Researcher: The target is SdpR, a bacterial transcriptional repressor: MTLKQRTAVFKALGHPARLRIVEALDGGERCVQDLVQIAGLGWSTVSRHLSVLKQAGVLDDEKRGQQVFYRVKLPCLSELTRCLDRPSSRRSSCGTEGCSTGRRRD

The starting design is a 74-residue minibinder: SLREKFAYLAERIENPRHRAAFRRGADDIIRDAERDGEPLEEEQAVKLVVRGLYYEGGEAAKEEADRVRRAYFQ

In silico complex, binder last:
């Protein structure tokens, strides 16, 4: 992933509605109808935000019949938002237990 | 302009409720993109608003969304 690609990810995440969408997908895939209800916005607005997130590589989508499902393509994003909620624990626990292992048994 | 394009496409929608919904969707994404300082290309904007009409308006709106899509993308 290039620096431009990394920057695009952070720019896409730098919006309240897009963060809400990404957080709603933490538990798994959701269809567009669910995301519209969760975001509390119009279909066109949510569709624009989903398009921005997909083009940045944050989300992926899949058509299943007449519905389109979205999922997070970057699996560590939920941990990033969790770290923002717990700044006092950010340095000691997120990097060692939740993000694979900083468990050094040397 | 993009607003003028949406005004033209809205005239292809015969049902007044669907036409109002199309205009609201167009106004919303233009306003929101301007507020956010994010680029909004004409083709992408039309696709997004037609998609919104297609999914929000029931079966009859799907025919109107398809007509608008054909009118723009011929």
């Amino acid at each position: 992933m290039t620096l431009k690609q990394r920057t695009a990810v952070f720019k896409a995440l730098g919006h309240p509605a897009r963060l809400r969408i990404v957080e709603a997908l933490d538990g798994g895939e959701r269809c567009v109808q669910d995301l519209v209800q969760i975001a509390g916005l119009g279909w066109s607005t949510v569709s624009r935000h989903l398009s921005v997130l997909k083009q940045a590589g944050v989300l992926d989508d899949e058509k299943r019949g007449q519905q389109v499902f979205y999922r997070v393509k970057l699996p560590c994003l939920s941990e990033l938002t969790r770290c923002l909620d717990r700044p006092s624990s950010r340095r000691s626990s997120c990097g060692t237990e939740g993000c694979s292992t900083g468990r050094r048994r040397d | 302009s993009l607003r003028e394009k949406f005004a033209y496409l809205a005239e292809r929608i015969e049902n007044p409720r669907h036409r109002a919904a199309f205009r609201r969707g167009a106004d919303d994404i233009i306003r929101d993109a301007e507020r956010d300082g994010e680029p909004l290309e004409e083709e992408q904007a039309v696709k997004l608003v037609v998609r919104g009409l297609y999914y929000e308006g029931g079966e009859a709106a799907k025919e109107e969304a398809d007509r608008v899509r054909r009118a723009y993308f011929q």

How does it sit?

Modeller: The binder's second helix lays Ile29 against target Ser44, while its Asp32 and Asp36 hydrogen-bond to target Thr45 and His15. Binder Asp36 and loop residue Glu38 form salt bridges with target Arg48, and Glu38 also reaches target Arg18. On the binder's third helix, Leu48 meets target Ser47 and Arg48, and Tyr55 and Glu56 rest against target Trp43. All structures and outcomes here are computed, not measured.

Researcher: What would you expect from changing the binder's glutamine 44 to histidine and arginine 51 to glutamine?

Modeller: Stronger predicted binding, so this becomes the current lead. On the third helix, position 44 trades a glancing contact with target Gln55 for a hydrogen bond to target Ser51, while position 51 stays peripheral. Either substitution could be responsible.

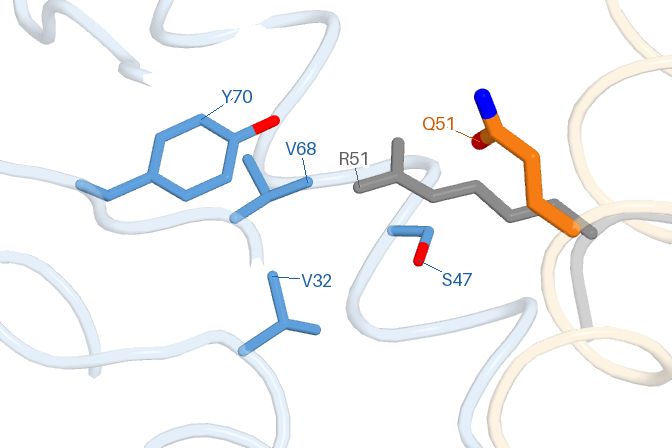
Arginine 51 to glutamine, old side chain gray and new orange, with target Val32, Ser47 and Tyr70 in blue. Here and below, any dashes link polar atoms that lie close in one sampled model; some don't hold up in repeat predictions, and the text doesn't count them.

Researcher: Is aspartate 32 to tyrosine with tyrosine 54 to asparagine better or worse?

Modeller: Far worse in the prediction, with no reliable placement. The original residues hydrogen-bond to target Thr45 and Gln66, so both helices may lose an anchor.

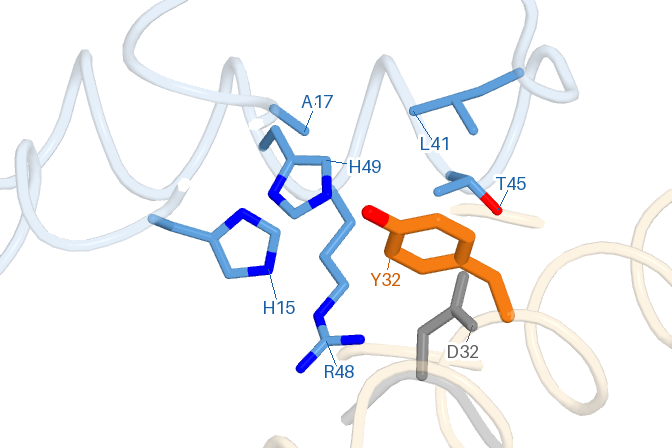
Aspartate 32 to tyrosine, with target Thr45, Arg48 and His49.

Researcher: Should aspartate 28 to glutamate and isoleucine 29 to leucine change binding?

Modeller: They improve modelled binding, and both are kept. The longer Glu28 hydrogen-bonds to target Thr45, which aspartate only grazes, and to the target's Gly42 backbone. Leu29 keeps target Ser44 and adds target Arg48, suggesting better reach along the second helix.

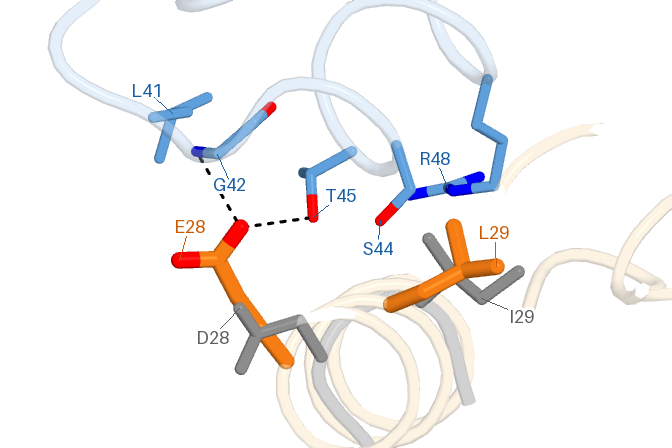
Aspartate 28 to glutamate and isoleucine 29 to leucine, with target Gly42, Thr45 and Arg48.

Researcher: What about aspartate 32 to asparagine and leucine 48 to aspartate?

Modeller: Expect weaker binding. Neutral Asn32 loses a salt bridge to target Arg48 and a hydrogen bond to target His49. Asp48 bonds to target Ser47 but gives up leucine's contact with target Ser44.

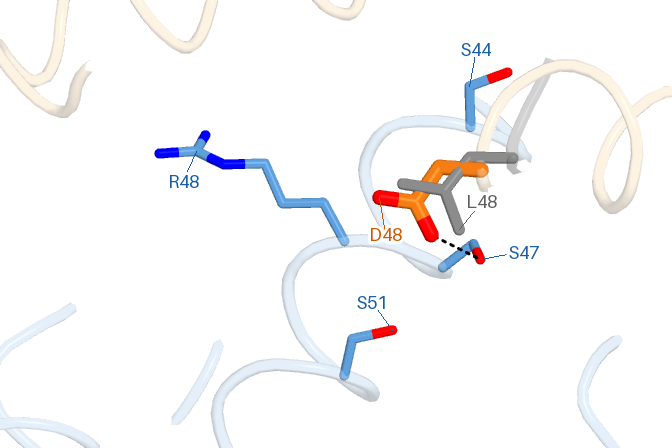
Leucine 48 to aspartate, with target Ser44, Ser47 and Arg48.

Researcher: How does histidine 44 to glutamine with leucine 48 to aspartate compare?

Modeller: It is predicted to be far worse. Gln44 and Asp48 bond to target Gln55 and Ser51, but binder Gly25, Asp32 and Ala33 each lose a contact, perhaps loosening the second helix.

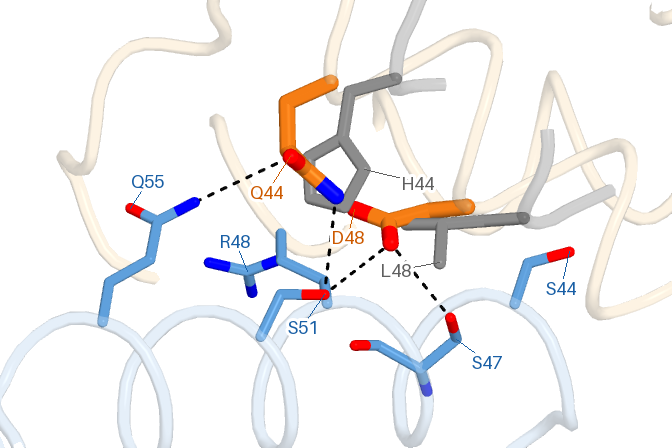
Histidine 44 to glutamine and leucine 48 to aspartate, with target Ser51 and Gln55.

Researcher: Do leucine 29 to serine and glutamate 56 to methionine alter binding?

Modeller: Predicted binding falls sharply, and the pose is uncertain. Serine may be too small to replace leucine against target Ser44 and Arg48, though replacing Glu56 beside target Trp43 could also matter.

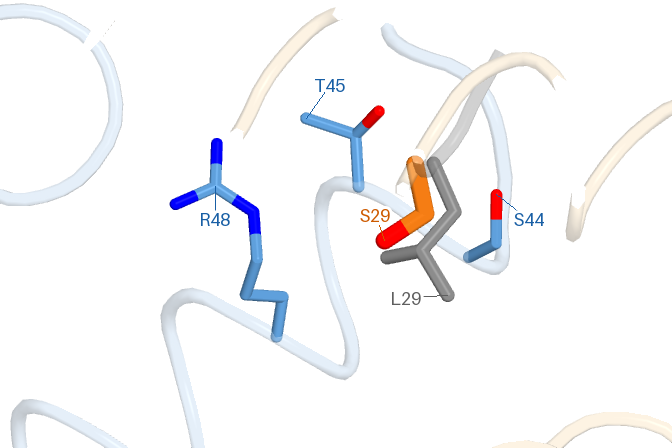
Leucine 29 to serine, with target Ser44 and Arg48.

Researcher: What would alanine 33 to leucine and glutamate 38 to proline do?

Modeller: Expect much weaker binding, without a dependable pose. Proline cannot make glutamate's salt bridges to target Arg18 and Arg48, and leucine may crowd the latter where alanine fits.

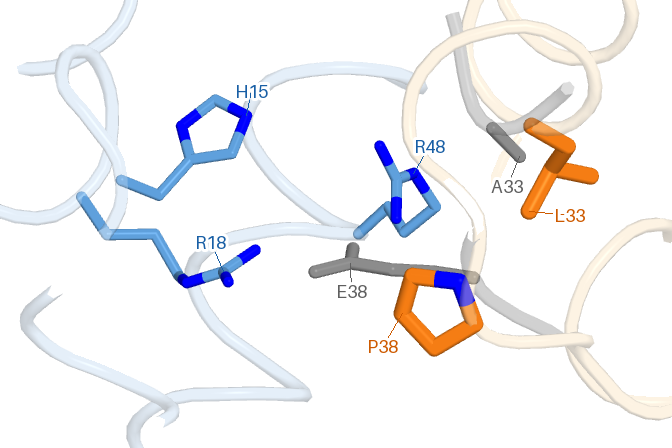
Alanine 33 to leucine and glutamate 38 to proline, overlaid on the earlier pose with target Arg18 and Arg48.

Researcher: Is aspartate 36 to leucine with glutamate 38 to arginine better or worse?

Modeller: Far worse as modelled, with no trustworthy placement. Two acids facing the target's arginines disappear, as does the hydrogen-bond partner of target His15. The added positive charge is probably repelled.

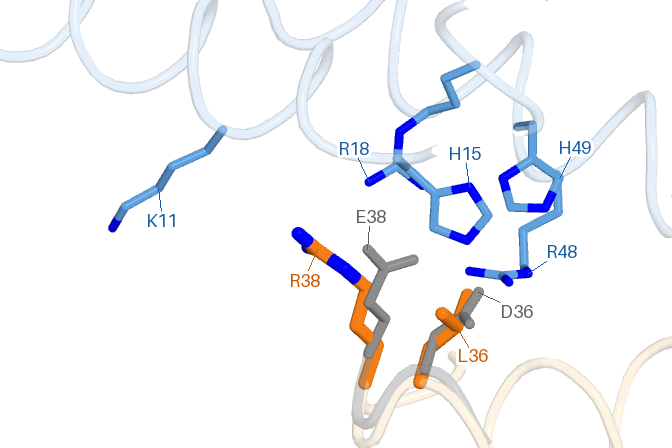
Aspartate 36 to leucine and glutamate 38 to arginine, overlaid on the earlier pose with target His15, Arg18 and Arg48.

Researcher: Should glutamine 51 to valine and glycine 52 to isoleucine affect binding?

Modeller: They weaken predicted binding greatly, leaving the pose unresolved. Both original residues just brush target Trp43, and branched side chains may crowd it or suit the helix poorly.

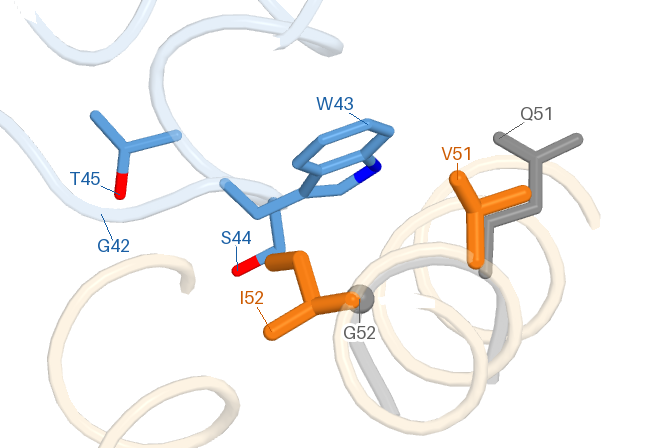
Glutamine 51 to valine and glycine 52 to isoleucine, overlaid on the earlier pose with target Trp43 and Ser44.

Researcher: What do you expect from leucine 29 to phenylalanine and lysine 62 to arginine?

Modeller: Weaker computed binding. Phe29 keeps leucine's partners, but binder Gly25 and Leu48 lose contacts with target Ser44, possibly because the ring needs more room. Position 62, on the fourth helix, makes no lasting contact either way.

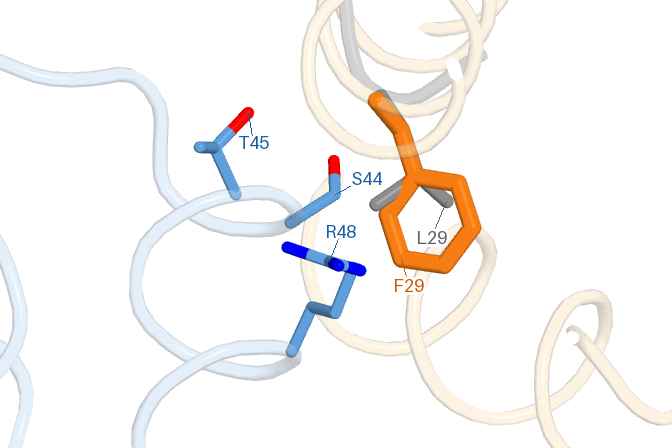
Leucine 29 to phenylalanine, with target Ser44 and Arg48.

Researcher: How does alanine 33 to proline with leucine 48 to lysine compare?

Modeller: It is predicted to be far worse and cannot be placed reliably. Both original residues touch target Arg48. Lysine may repel it, while proline may distort the second helix.

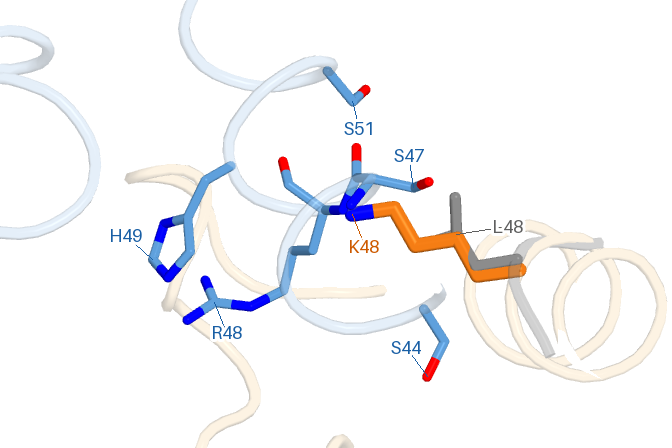
Leucine 48 to lysine, overlaid on the earlier pose with target Ser47 and Arg48.

Researcher: Do alanine 20 to glutamate and glycine 52 to alanine change binding?

Modeller: Predicted binding stays about the same, so neither is kept. Alanine's methyl group settles against target Trp43 and Ser44, where glycine offers little, but binder Leu48 loses that serine. Position 20 stays off the interface.

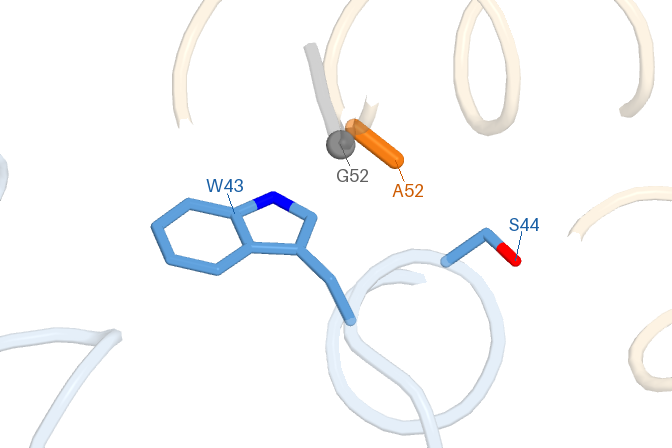
Glycine 52 to alanine, with target Trp43 and Ser44.

Researcher: What would leucine 40 to glutamate and glutamine 51 to glutamate do?

Modeller: Expect weaker binding. In the loop, Glu40 meets target Arg48 more fully than leucine does, while position 51 still skims target Trp43. A backbone bond to target Ser44 passes from binder Gly25 to Leu48. These contacts don't clearly explain the decline.

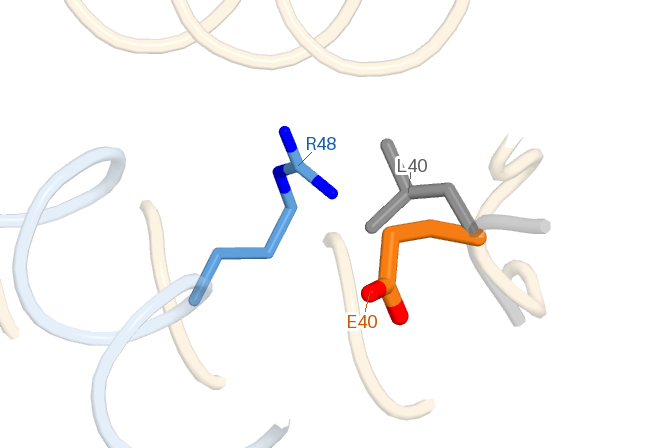
Leucine 40 to glutamate, with target Arg48.

Researcher: Is leucine 48 to glutamate with glutamate 56 to tyrosine better or worse?

Modeller: Far worse by prediction, with no settled pose. Glutamate may fit poorly in leucine's place beside target Ser47 and Arg48, or tyrosine may crowd target Trp43.

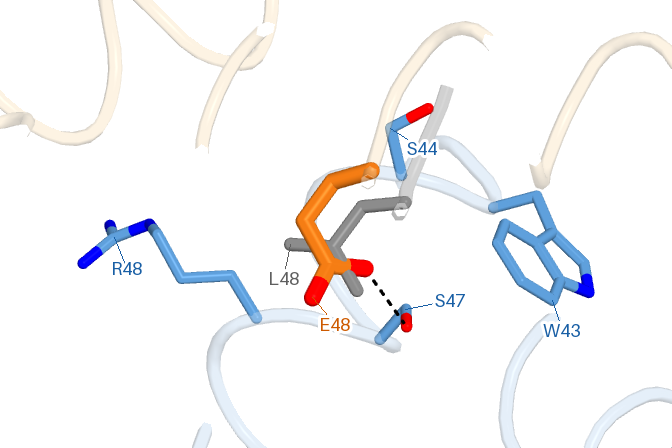
Leucine 48 to glutamate, with target Trp43, Ser47 and Arg48.

Researcher: Should leucine 40 to tyrosine and tyrosine 55 to leucine affect binding?

Modeller: Modelled binding drops steeply, and placement is unreliable. Removing the aromatic ring against target Trp43 is a plausible cause, as is adding bulk where Leu40 grazes target Arg48.

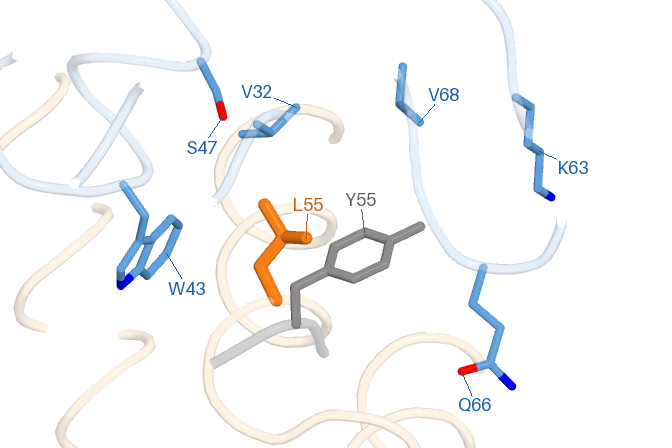
Tyrosine 55 to leucine, with target Val32, Trp43 and Val68.

Researcher: What about leucine 48 to aspartate and lysine 62 to tyrosine?

Modeller: Expect stronger binding, making this the current lead. The pose shifts: Asp48 stays against target Arg48 and gains a backbone hydrogen bond with target Ser47, while binder Glu28 gains bonds to the target's Trp43 and Ser44 backbone. Tyr62 has no steady contact, so its role is unexplained. Asp48 also appears in two poorer designs, so its value seems to depend on context.

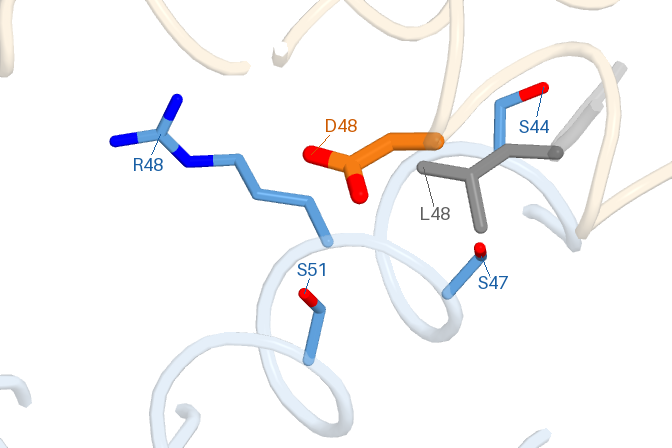
Leucine 48 to aspartate, with target Ser47, Arg48 and Ser51.

Researcher: How does glutamate 28 to arginine with aspartate 32 to glutamate compare?

Modeller: It is predicted to be far worse. Glu28's bonds to the target backbone from Gly42 to Thr45 give way to arginine's bond with target Gly40. Glu32 still bonds to target Thr45. An acid probably suits the exposed amides where that target helix begins, though neither substitution is isolated.

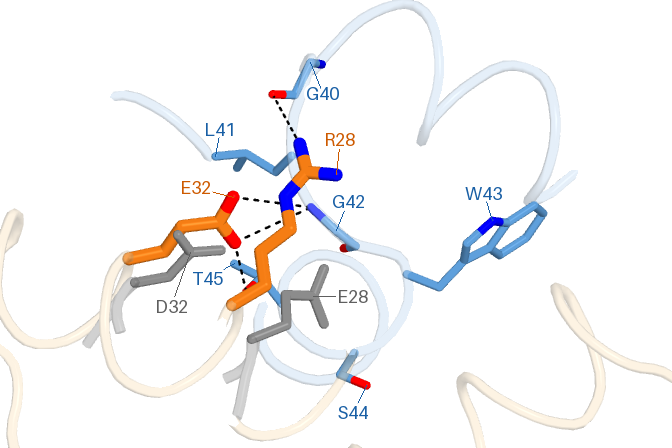
Glutamate 28 to arginine and aspartate 32 to glutamate, with target Gly40 through Thr45.

Researcher: Do aspartate 32 to asparagine and glycine 52 to alanine change binding?

Modeller: They improve predicted binding, and both are kept. Asn32 loses the hydrogen bond to target Thr45 but stays against it, and binder Glu28 gains one there. Ala52 adds packing against target Trp43 and Ser44. Neither substitution's earlier pairing is an improvement, so the combination or the shifted pose may matter.

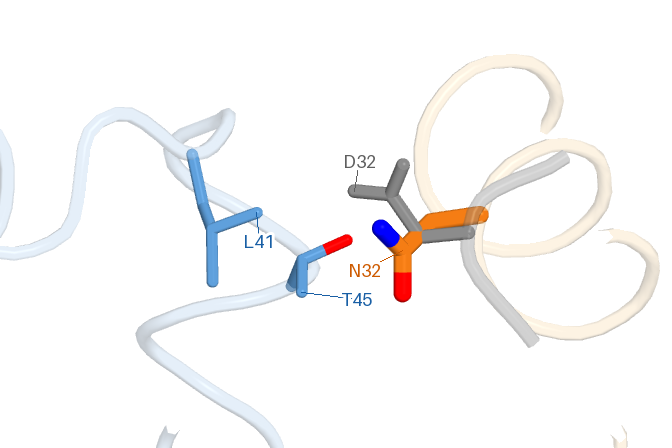
Aspartate 32 to asparagine, with target Leu41 and Thr45.

Researcher: Which design is best overall?

Modeller: That one, predicted to bind far better than the start, with a confidently modelled interface. It carries Glu28, Leu29, Asn32, His44, Asp48, Gln51, Ala52 and Tyr62: SLREKFAYLAERIENPRHRAAFRRGADELIRNAERDGEPLEEEHAVKDVVQALYYEGGEAAYEEADRVRRAYFQ

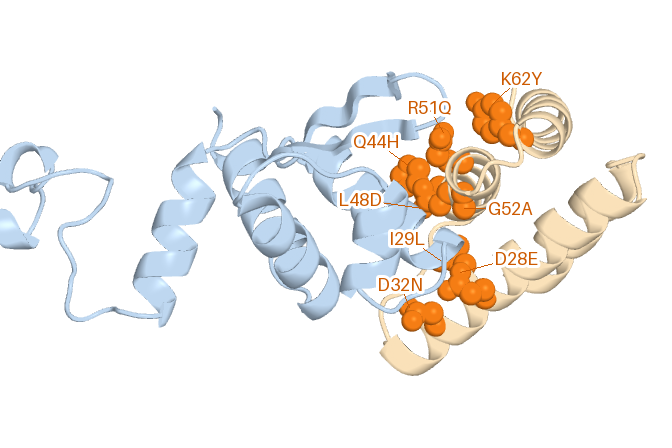
The final complex, target pale blue and binder pale orange, with substituted side chains as orange spheres.

Researcher: What does this target want from a binder?

Modeller: The predictions favor glutamate at binder position 28, reaching the target backbone around Ser44 and Thr45, with leucine at 29 and a compact polar residue at 32. They favor acids at binder positions 36 and 38, facing target His15, Arg18 and Arg48, and aspartate at 48 in some combinations. Around target Trp43, they favor the binder's small Ala52, aromatic Tyr55 and Glu56, with Tyr54 nearby against target Lys63 and Val68.

Designs fare poorly with positive charge at binder positions 28, 38 or 48, proline at 33 or 38, or bulkier residues at 29, 32, 33 or 52. Because the substitutions come in pairs, each individual preference remains an inference.